# Designing a minibinder against bacterial peptide deformylase

Target, bacterial peptide deformylase: MSILEVRKFPDPILSEHATEVRKIDGRIAGLLNSMVDTMYVARGIGLAAPQVGVLERALVVDTDPDNRGRKLIKIINPVIVEASGEISYEEGCLSIVNFTAEVERAQRVLVRGWSVDQKEIEIEAENLEAVCLQHEIDHLEGKLLTDHISRLKREMYRKRLKRGFKANGAPAGDGSPRI

Starting binder: PDLDDLSDEETDRLLEMFFNRVDRLEAEDPDFDPYDDDQFYDEFEKLLKEEGYSDDQIRDFLRQFRPPPGDFFVQ

Co-folded model of the target and the binder:
Amino acid sequence: MSILEVRKFPDPILSEHATEVRKIDGRIAGLLNSMVDTMYVARGIGLAAPQVGVLERALVVDTDPDNRGRKLIKIINPVIVEASGEISYEEGCLSIVNFTAEVERAQRVLVRGWSVDQKEIEIEAENLEAVCLQHEIDHLEGKLLTDHISRLKREMYRKRLKRGFKANGAPAGDGSPRI
Amino acid sequence: PDLDDLSDEETDRLLEMFFNRVDRLEAEDPDFDPYDDDQFYDEFEKLLKEEGYSDDQIRDFLRQFRPPPGDFFVQ
Repeated sequence: MSILEVRKFPDPILSEHATEVRKIDGRIAGLLNSMVDTMYVARGIGLAAPQVGVLERALVVDTDPDNRGRKLIKIINPVIVEASGEISYEEGCLSIVNFTAEVERAQRVLVRGWSVDQKEIEIEAENLEAVCLQHEIDHLEGKLLTDHISRLKREMYRKRLKRGFKANGAPAGDGSPRI
Repeated sequence: PDLDDLSDEETDRLLEMFFNRVDRLEAEDPDFDPYDDDQFYDEFEKLLKEEGYSDDQIRDFLRQFRPPPGDFFVQ
């Protein structure tokens, strides 16, 4: 069990494209397990590998944090193969401190990818789970919540972070977002 | 005018005016704490009121920086 560092906006790694995982082995399985532990400790319901400094197409989601593991998804090289409906959610991100954005997503998605057991899997998801999968897949393509807002908001947030983190004087709670 | 649809010129103007104000306060007012979110965004709210934006426009714009408790949080 290891807890990984969650990278924070505006770290440039968050805006880079993740590469396909070519070999599904103990390394990627260990990474996914560390990401799950990191997600739970940070009180998140999703995490993508770029958020922990690894530019590979791997992500984890668990929309039932009160029953850890029950709805846990670990998926490698995910692709949205079907999408339908529309839903808006007020989303936050572990990598974007004190920020939320209302984002329109597909209400239902079919995601195809690979398990740590080297098996092709399909995940049919809707509502919150569909939102989470789309959010984490965006991370694999270097896309953040801040890409969904106006330039005024984005520049205000960027300059606020630069000033607010100059002394690292964030008060109680380490400044990390919680669920 | 919608704060989310401003031209680049108006966006740059508001940003310059606001951060010049913050810089001045930081230099001149020992009680101003730019690391305090409330003080920081209160000053932006004051600027937007001076520029003629409504309370509803200001509240909606600042909501993303001062989120209400959410029903979910996606990472």

All structures and binding outcomes here are computed predictions, not measurements.

## Round 1

Q: What do D12->E in helix 1 and F40->I in helix 2 do?

A: They are predicted to diminish binding, so the starting binder remains the parent, the best design so far. E12 keeps the salt bridge to target R151, but I40 loses the phenylalanine's contact with target R160, the likelier cost.

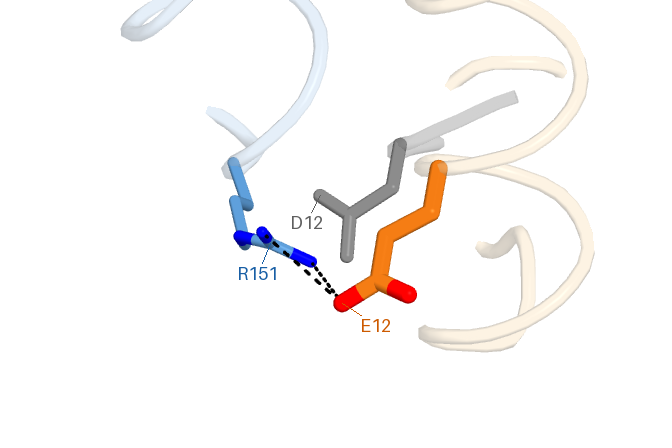
D12->E near target R151, with the old side chain gray, the new one orange and the target blue. Dashes in these pictures mark polar contacts in a single prediction; the discussion ignores those that don't recur across predictions.

## Round 2

Q: How do the loop mutations D36->V and F72->H fare?

A: Computed binding holds about steady, and neither is kept. D36 only grazes target R160, as F72 does target Y89, and their replacements find no lasting partner.

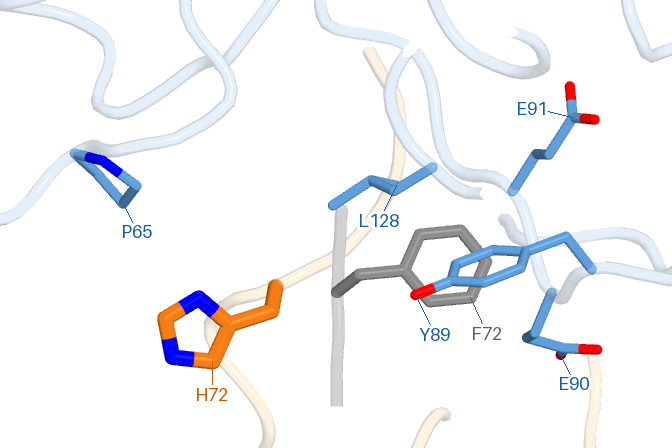
F72->H with target Y89, E90 and E91.

## Round 3

Q: What about F40->D together with Q64->V in helix 3?

A: The pair ranks about level with the parent, which stays. D40 replaces aromatic packing with salt bridges to target R160 and R163. V64 rests against target F99 and K153 but lacks glutamine's hydrogen bonds to target T100 and K153. A gain may be offsetting a loss.

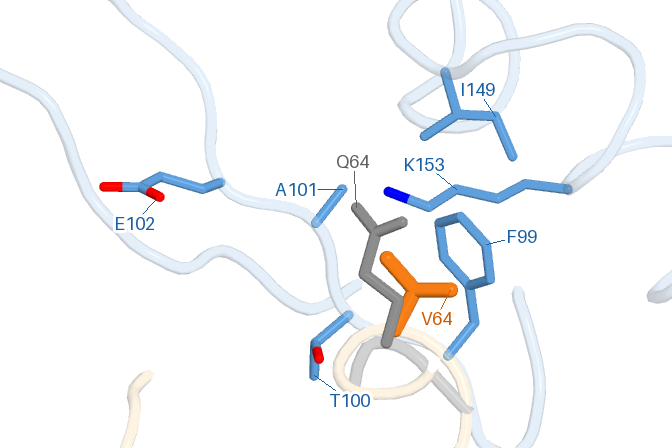
Q64->V with target F99, T100 and K153.

## Round 4

Q: What follows from T11->Y and F19->Q, both in helix 1?

A: Predicted binding is far weaker, and both are dropped. In the parent, T11 lies against target R151 and L152, and F19 against target K159 and R163. The mutant cannot be placed reliably, so crowding by tyrosine and loss of the F19 ring are only possible explanations.

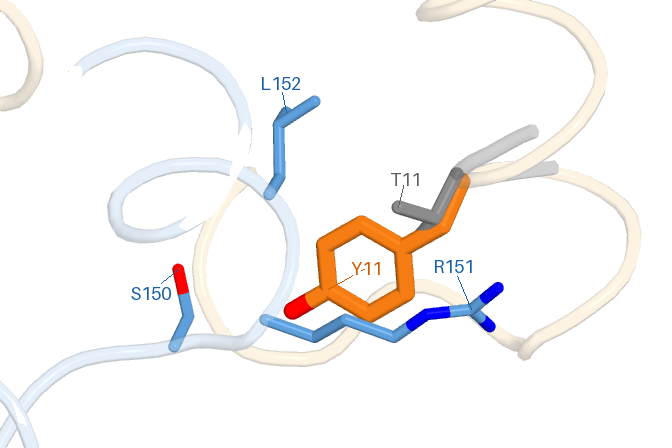
T11->Y with target S150, R151 and L152.

## Round 5

Q: Does D37->W in helix 2 change anything?

A: Predicted binding is essentially unchanged, so D37 stays. A salt bridge to target R160 gives way to tryptophan packing against target N98, Y157 and R160, apparently an even trade.

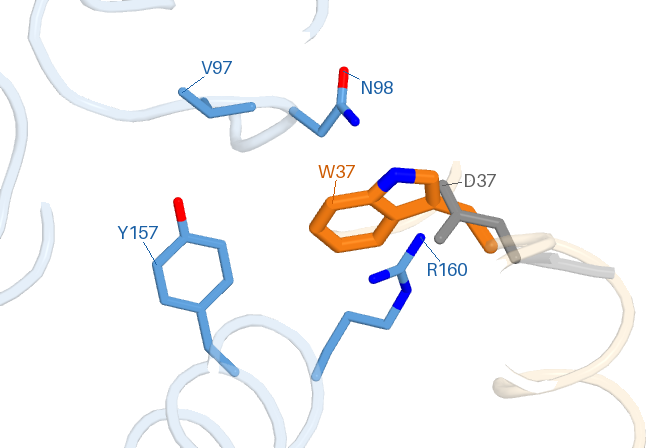
D37->W with target N98, Y157 and R160.

## Round 6

Q: How does F19->I perform alongside Y41->R in helix 2?

A: The pair underperforms in silico and is discarded. I19 still touches target K159 but no longer reaches R163. R41 loses tyrosine's packing against target M156 and R160, and its positive charge may suit this basic helix poorly. Either mutation could be responsible.

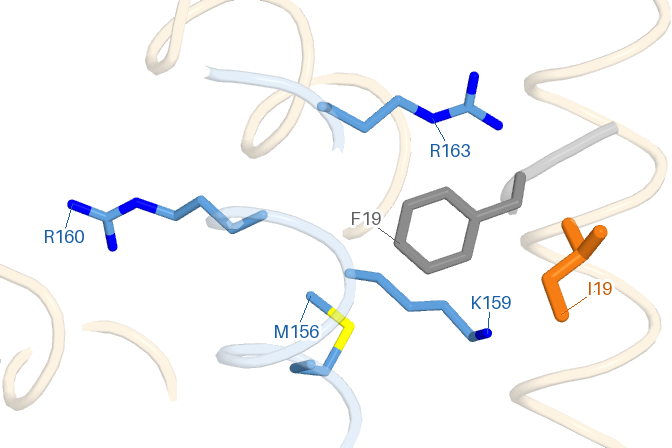
F19->I with target K159 and R163.

## Round 7

Q: What does Q64->S do on its own?

A: It is predicted to boost binding, and this design becomes the parent. Serine retains the backbone pairing with target T100 and the hydrogen bond to target K153, while packing shifts from target A101 to F99. It also adds a hydrogen bond to the T100 backbone, suggesting that a short hydroxyl side chain fits this spot well.

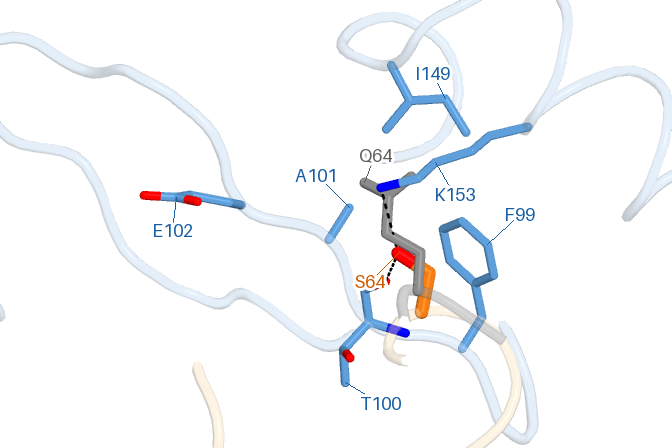
Q64->S with target F99, T100, A101 and K153.

## Round 8

Q: What is the effect of F61->Y in helix 3?

A: Computed binding goes down, so F61 stays. Tyrosine gains a hydrogen bond to the backbone of target K153 but leaves target M156, and binder D4 loses touch with target S150. A purely nonpolar ring may sit more comfortably here.

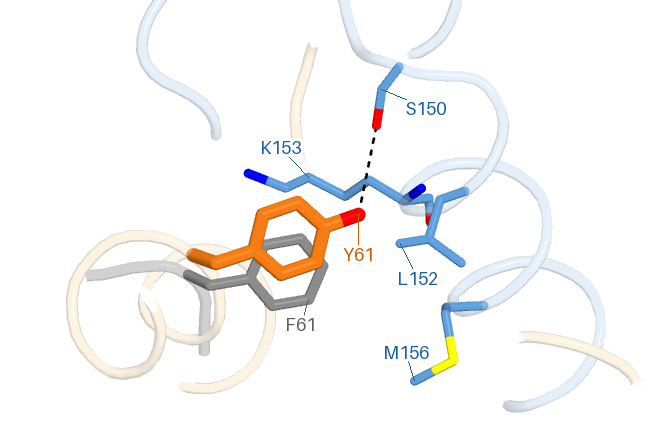
F61->Y with target L152, K153 and M156.

## Round 9

Q: How do T11->S and the loop mutation P68->E compare with the parent?

A: They outperform it in silico, and both carry forward. The smaller S11 keeps contact with target L152 and releases R151, while position 68 has no stable partner before or after. Binder L3 now meets target L152, and binder F18 meets target M156, although some other contacts go. Helix 1 may settle better, but neither mutation can be credited alone.

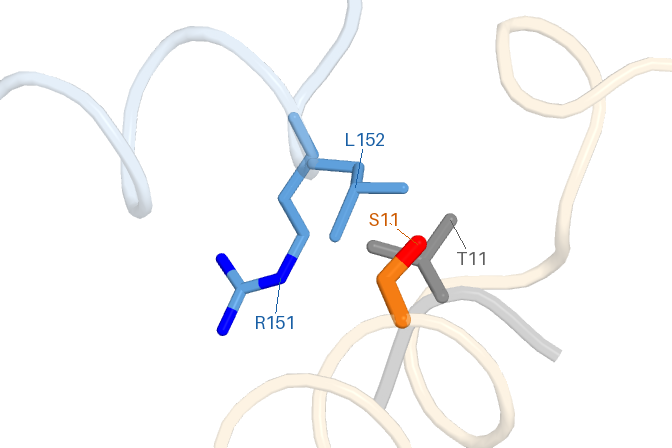
T11->S with target R151 and L152.

## Round 10

Q: What comes of F18->L in helix 1 with F65->Y in helix 3?

A: The design ranks lower and is set aside. Both positions keep their packing partners, including target M156, and Y65 adds a hydrogen bond to the backbone of target K153. These local contacts do not explain the decline, though binder F72, F73 and Q75 each lose some packing.

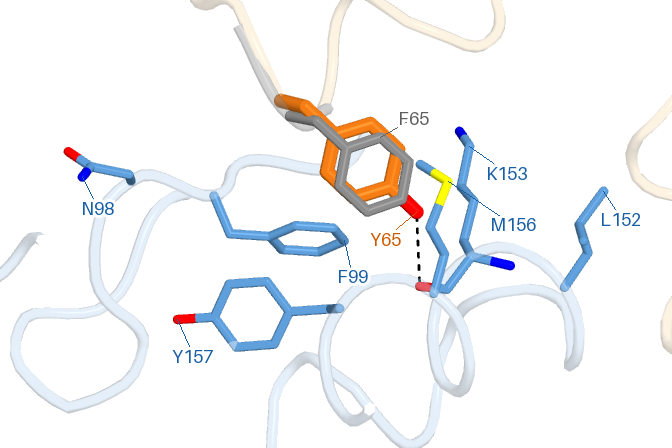
F65->Y with target F99, K153, M156 and Y157.

## Round 11

Q: What happens with V74->N and Q75->L in the binder's terminal strand?

A: Computed binding barely moves, and the parent stands. N74 adds a hydrogen bond to the backbone of target C93. L75 gains packing against target E91 and V131 but gives up hydrogen bonds to target L94, C132 and H135.

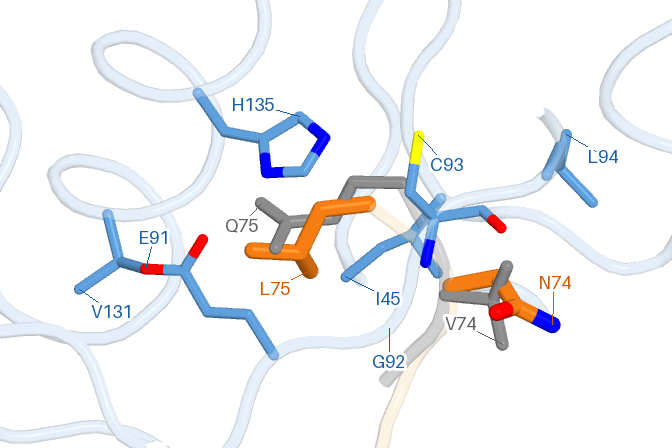
V74->N and Q75->L with target I45, C93, L94 and H135.

## Round 12

Q: How does the design respond to D36->E?

A: Computed binding goes down sharply, so D36 stays. Aspartate only brushes target R160 and K166, and glutamate holds no steady contact. Yet the binder shifts on the target, and its P34 and Y35 lose their backbone hydrogen bonds to target R160. The loop may be disturbed, though the contacts do not show why valine is tolerated here in round 2.

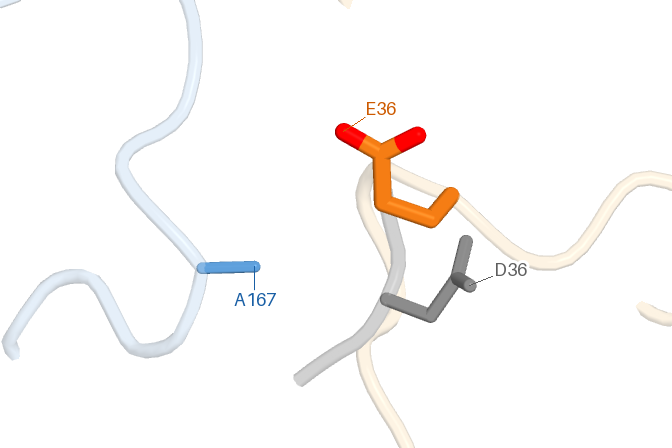
D36->E near target A167, with the old binder laid onto the new pose.

## Round 13

Q: Where does S64->F rank?

A: It ranks far lower, and serine is retained. Phenylalanine lies against target T100, A101, E102 and K153 but makes none of serine's hydrogen bonds. Valine also lacks them in round 3, in a different background and without such a fall, so the ring's bulk probably adds to the cost.

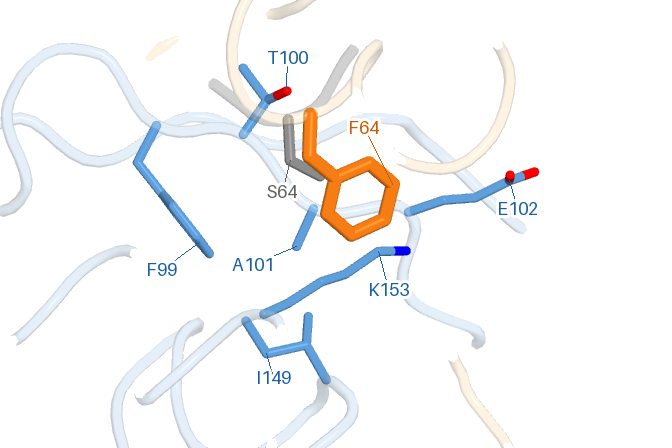
S64->F with target T100, A101, E102 and K153.

## Round 14

Q: What do D4->H, in the opening loop, and S11->V bring?

A: Predicted binding is weaker, and neither is adopted. H4 loses aspartate's salt bridge to target K153 and hydrogen bond to target S150. V11 touches target R151, as threonine does in the starting binder, and binder L3 leaves target L152. The lost charge or the larger residue at 11 could be at fault.

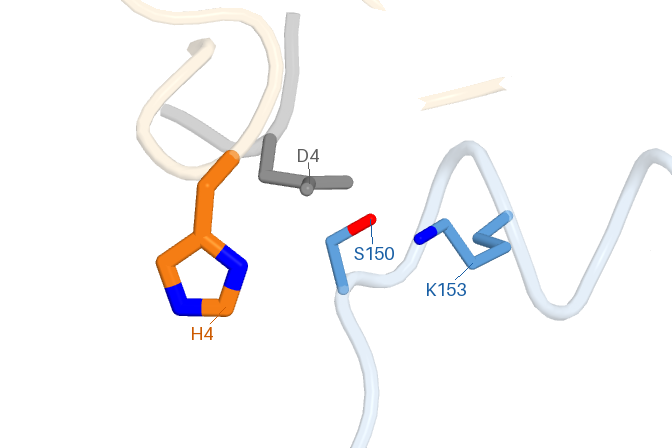
D4->H with target S150 and K153.

## Round 15

Q: And the loop mutations L3->F and P67->H?

A: They roughly match the parent in silico and are not kept. F3 still rests on target L152, and H67 adds target F99 to proline's partners, N98 and T100. Binder D4 loses its contacts with target S150 and K153, so these are either dispensable or offset by new packing elsewhere.

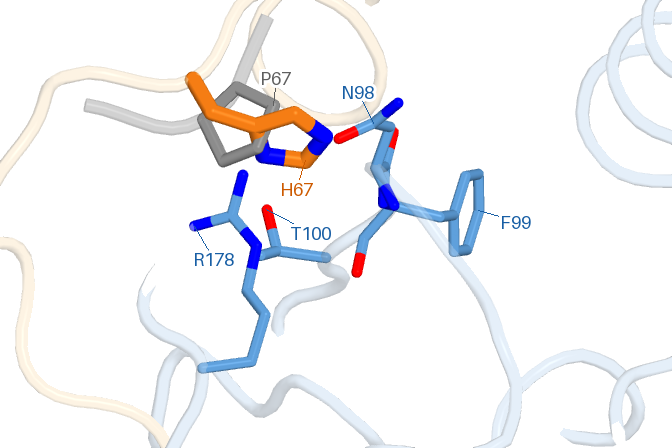
P67->H with target N98, F99 and T100.

## Round 16

Q: What does V74->N do alone?

A: It ranks about the same, so V74 stays. Asparagine preserves the backbone pairing with target I45 and the contact with target L94, and swaps packing on target C93 for a hydrogen bond to its backbone. Main-chain pairing may matter more here than the side chain.

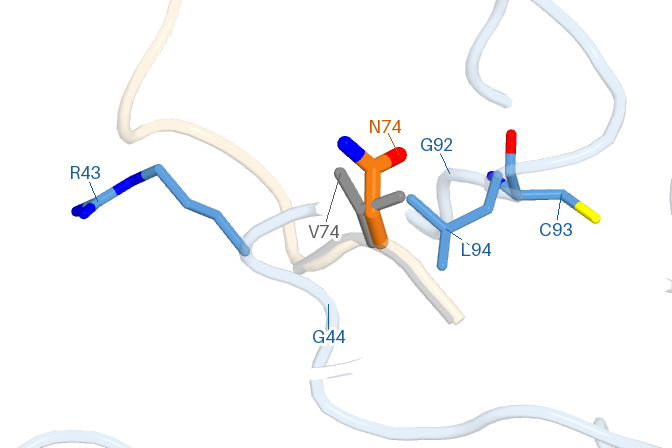
V74->N with target G92, C93 and L94.

## Round 17

Q: How does Q75->L fare by itself?

A: Predicted binding is much the same, and Q75 stays. Leucine keeps the backbone pairing with target G92 and adds contact with target E91, perhaps balancing the lost hydrogen bonds to target L94, C132 and H135.

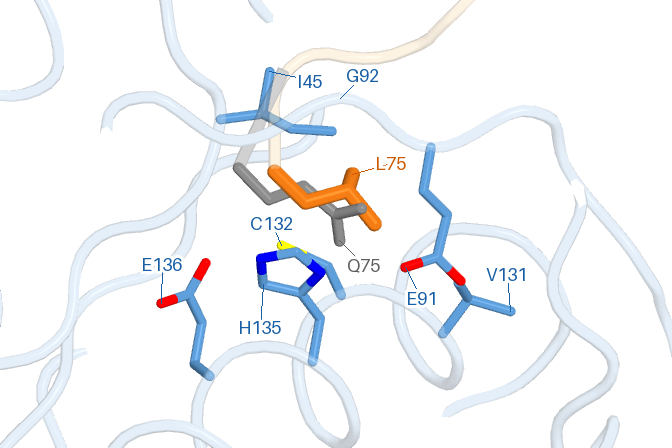
Q75->L with target E91, G92, C132 and H135.

## The resulting design

The best design carries Q64->S, T11->S and P68->E, and its predicted binding is far stronger than the starting binder's, with a confidently modelled interface.

Final binder: PDLDDLSDEESDRLLEMFFNRVDRLEAEDPDFDPYDDDQFYDEFEKLLKEEGYSDDQIRDFLRSFRPEPGDFFVQ

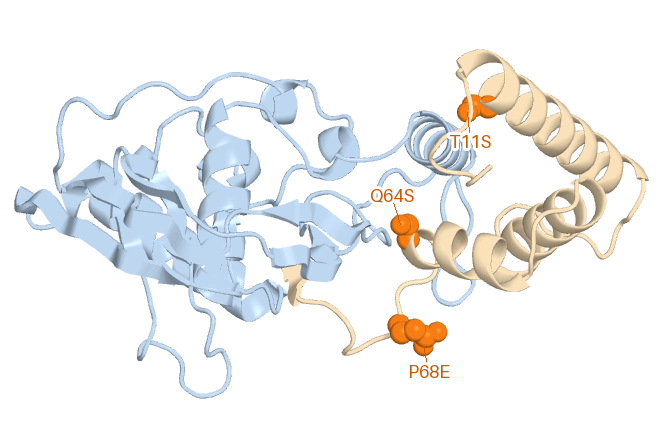
The final complex, with the target pale blue, the binder pale orange and the side chains that differ from the start as orange spheres.

## What this target wants from a binder

Along the target helix from R151 to R163, the predictions favor nonpolar packing bordered by acidic side chains. Binder L15, F18, Y41, F44, F61 and F65 cover the patch around target L152 and M156. Binder D8 and D12 pair with target R151, D23 and E26 with target R163, and D37 with target R160. Aromatic rings at binder 19 and 40 lie against the long basic side chains, though charge and packing appear exchangeable at 37 and perhaps 40.

The clearest preference is for serine at binder 64, hydrogen bonded to target T100 and K153. A small residue also seems favored at 11, although that evidence comes only from paired mutations. Binder residues 73 to 75 pair through their backbone with target I45, G92 and L94, and both polar and nonpolar side chains are tolerated at 74 and 75.

The predictions argue against phenylalanine at binder 64, tyrosine at 61 and glutamate at 36. Less certainly, they disfavor enlarging residue 11 or replacing the aromatic residues at 18, 19, 41 and 65. An extra hydrogen bond is not enough by itself to raise computed binding, so each should be weighed against the packing lost with it.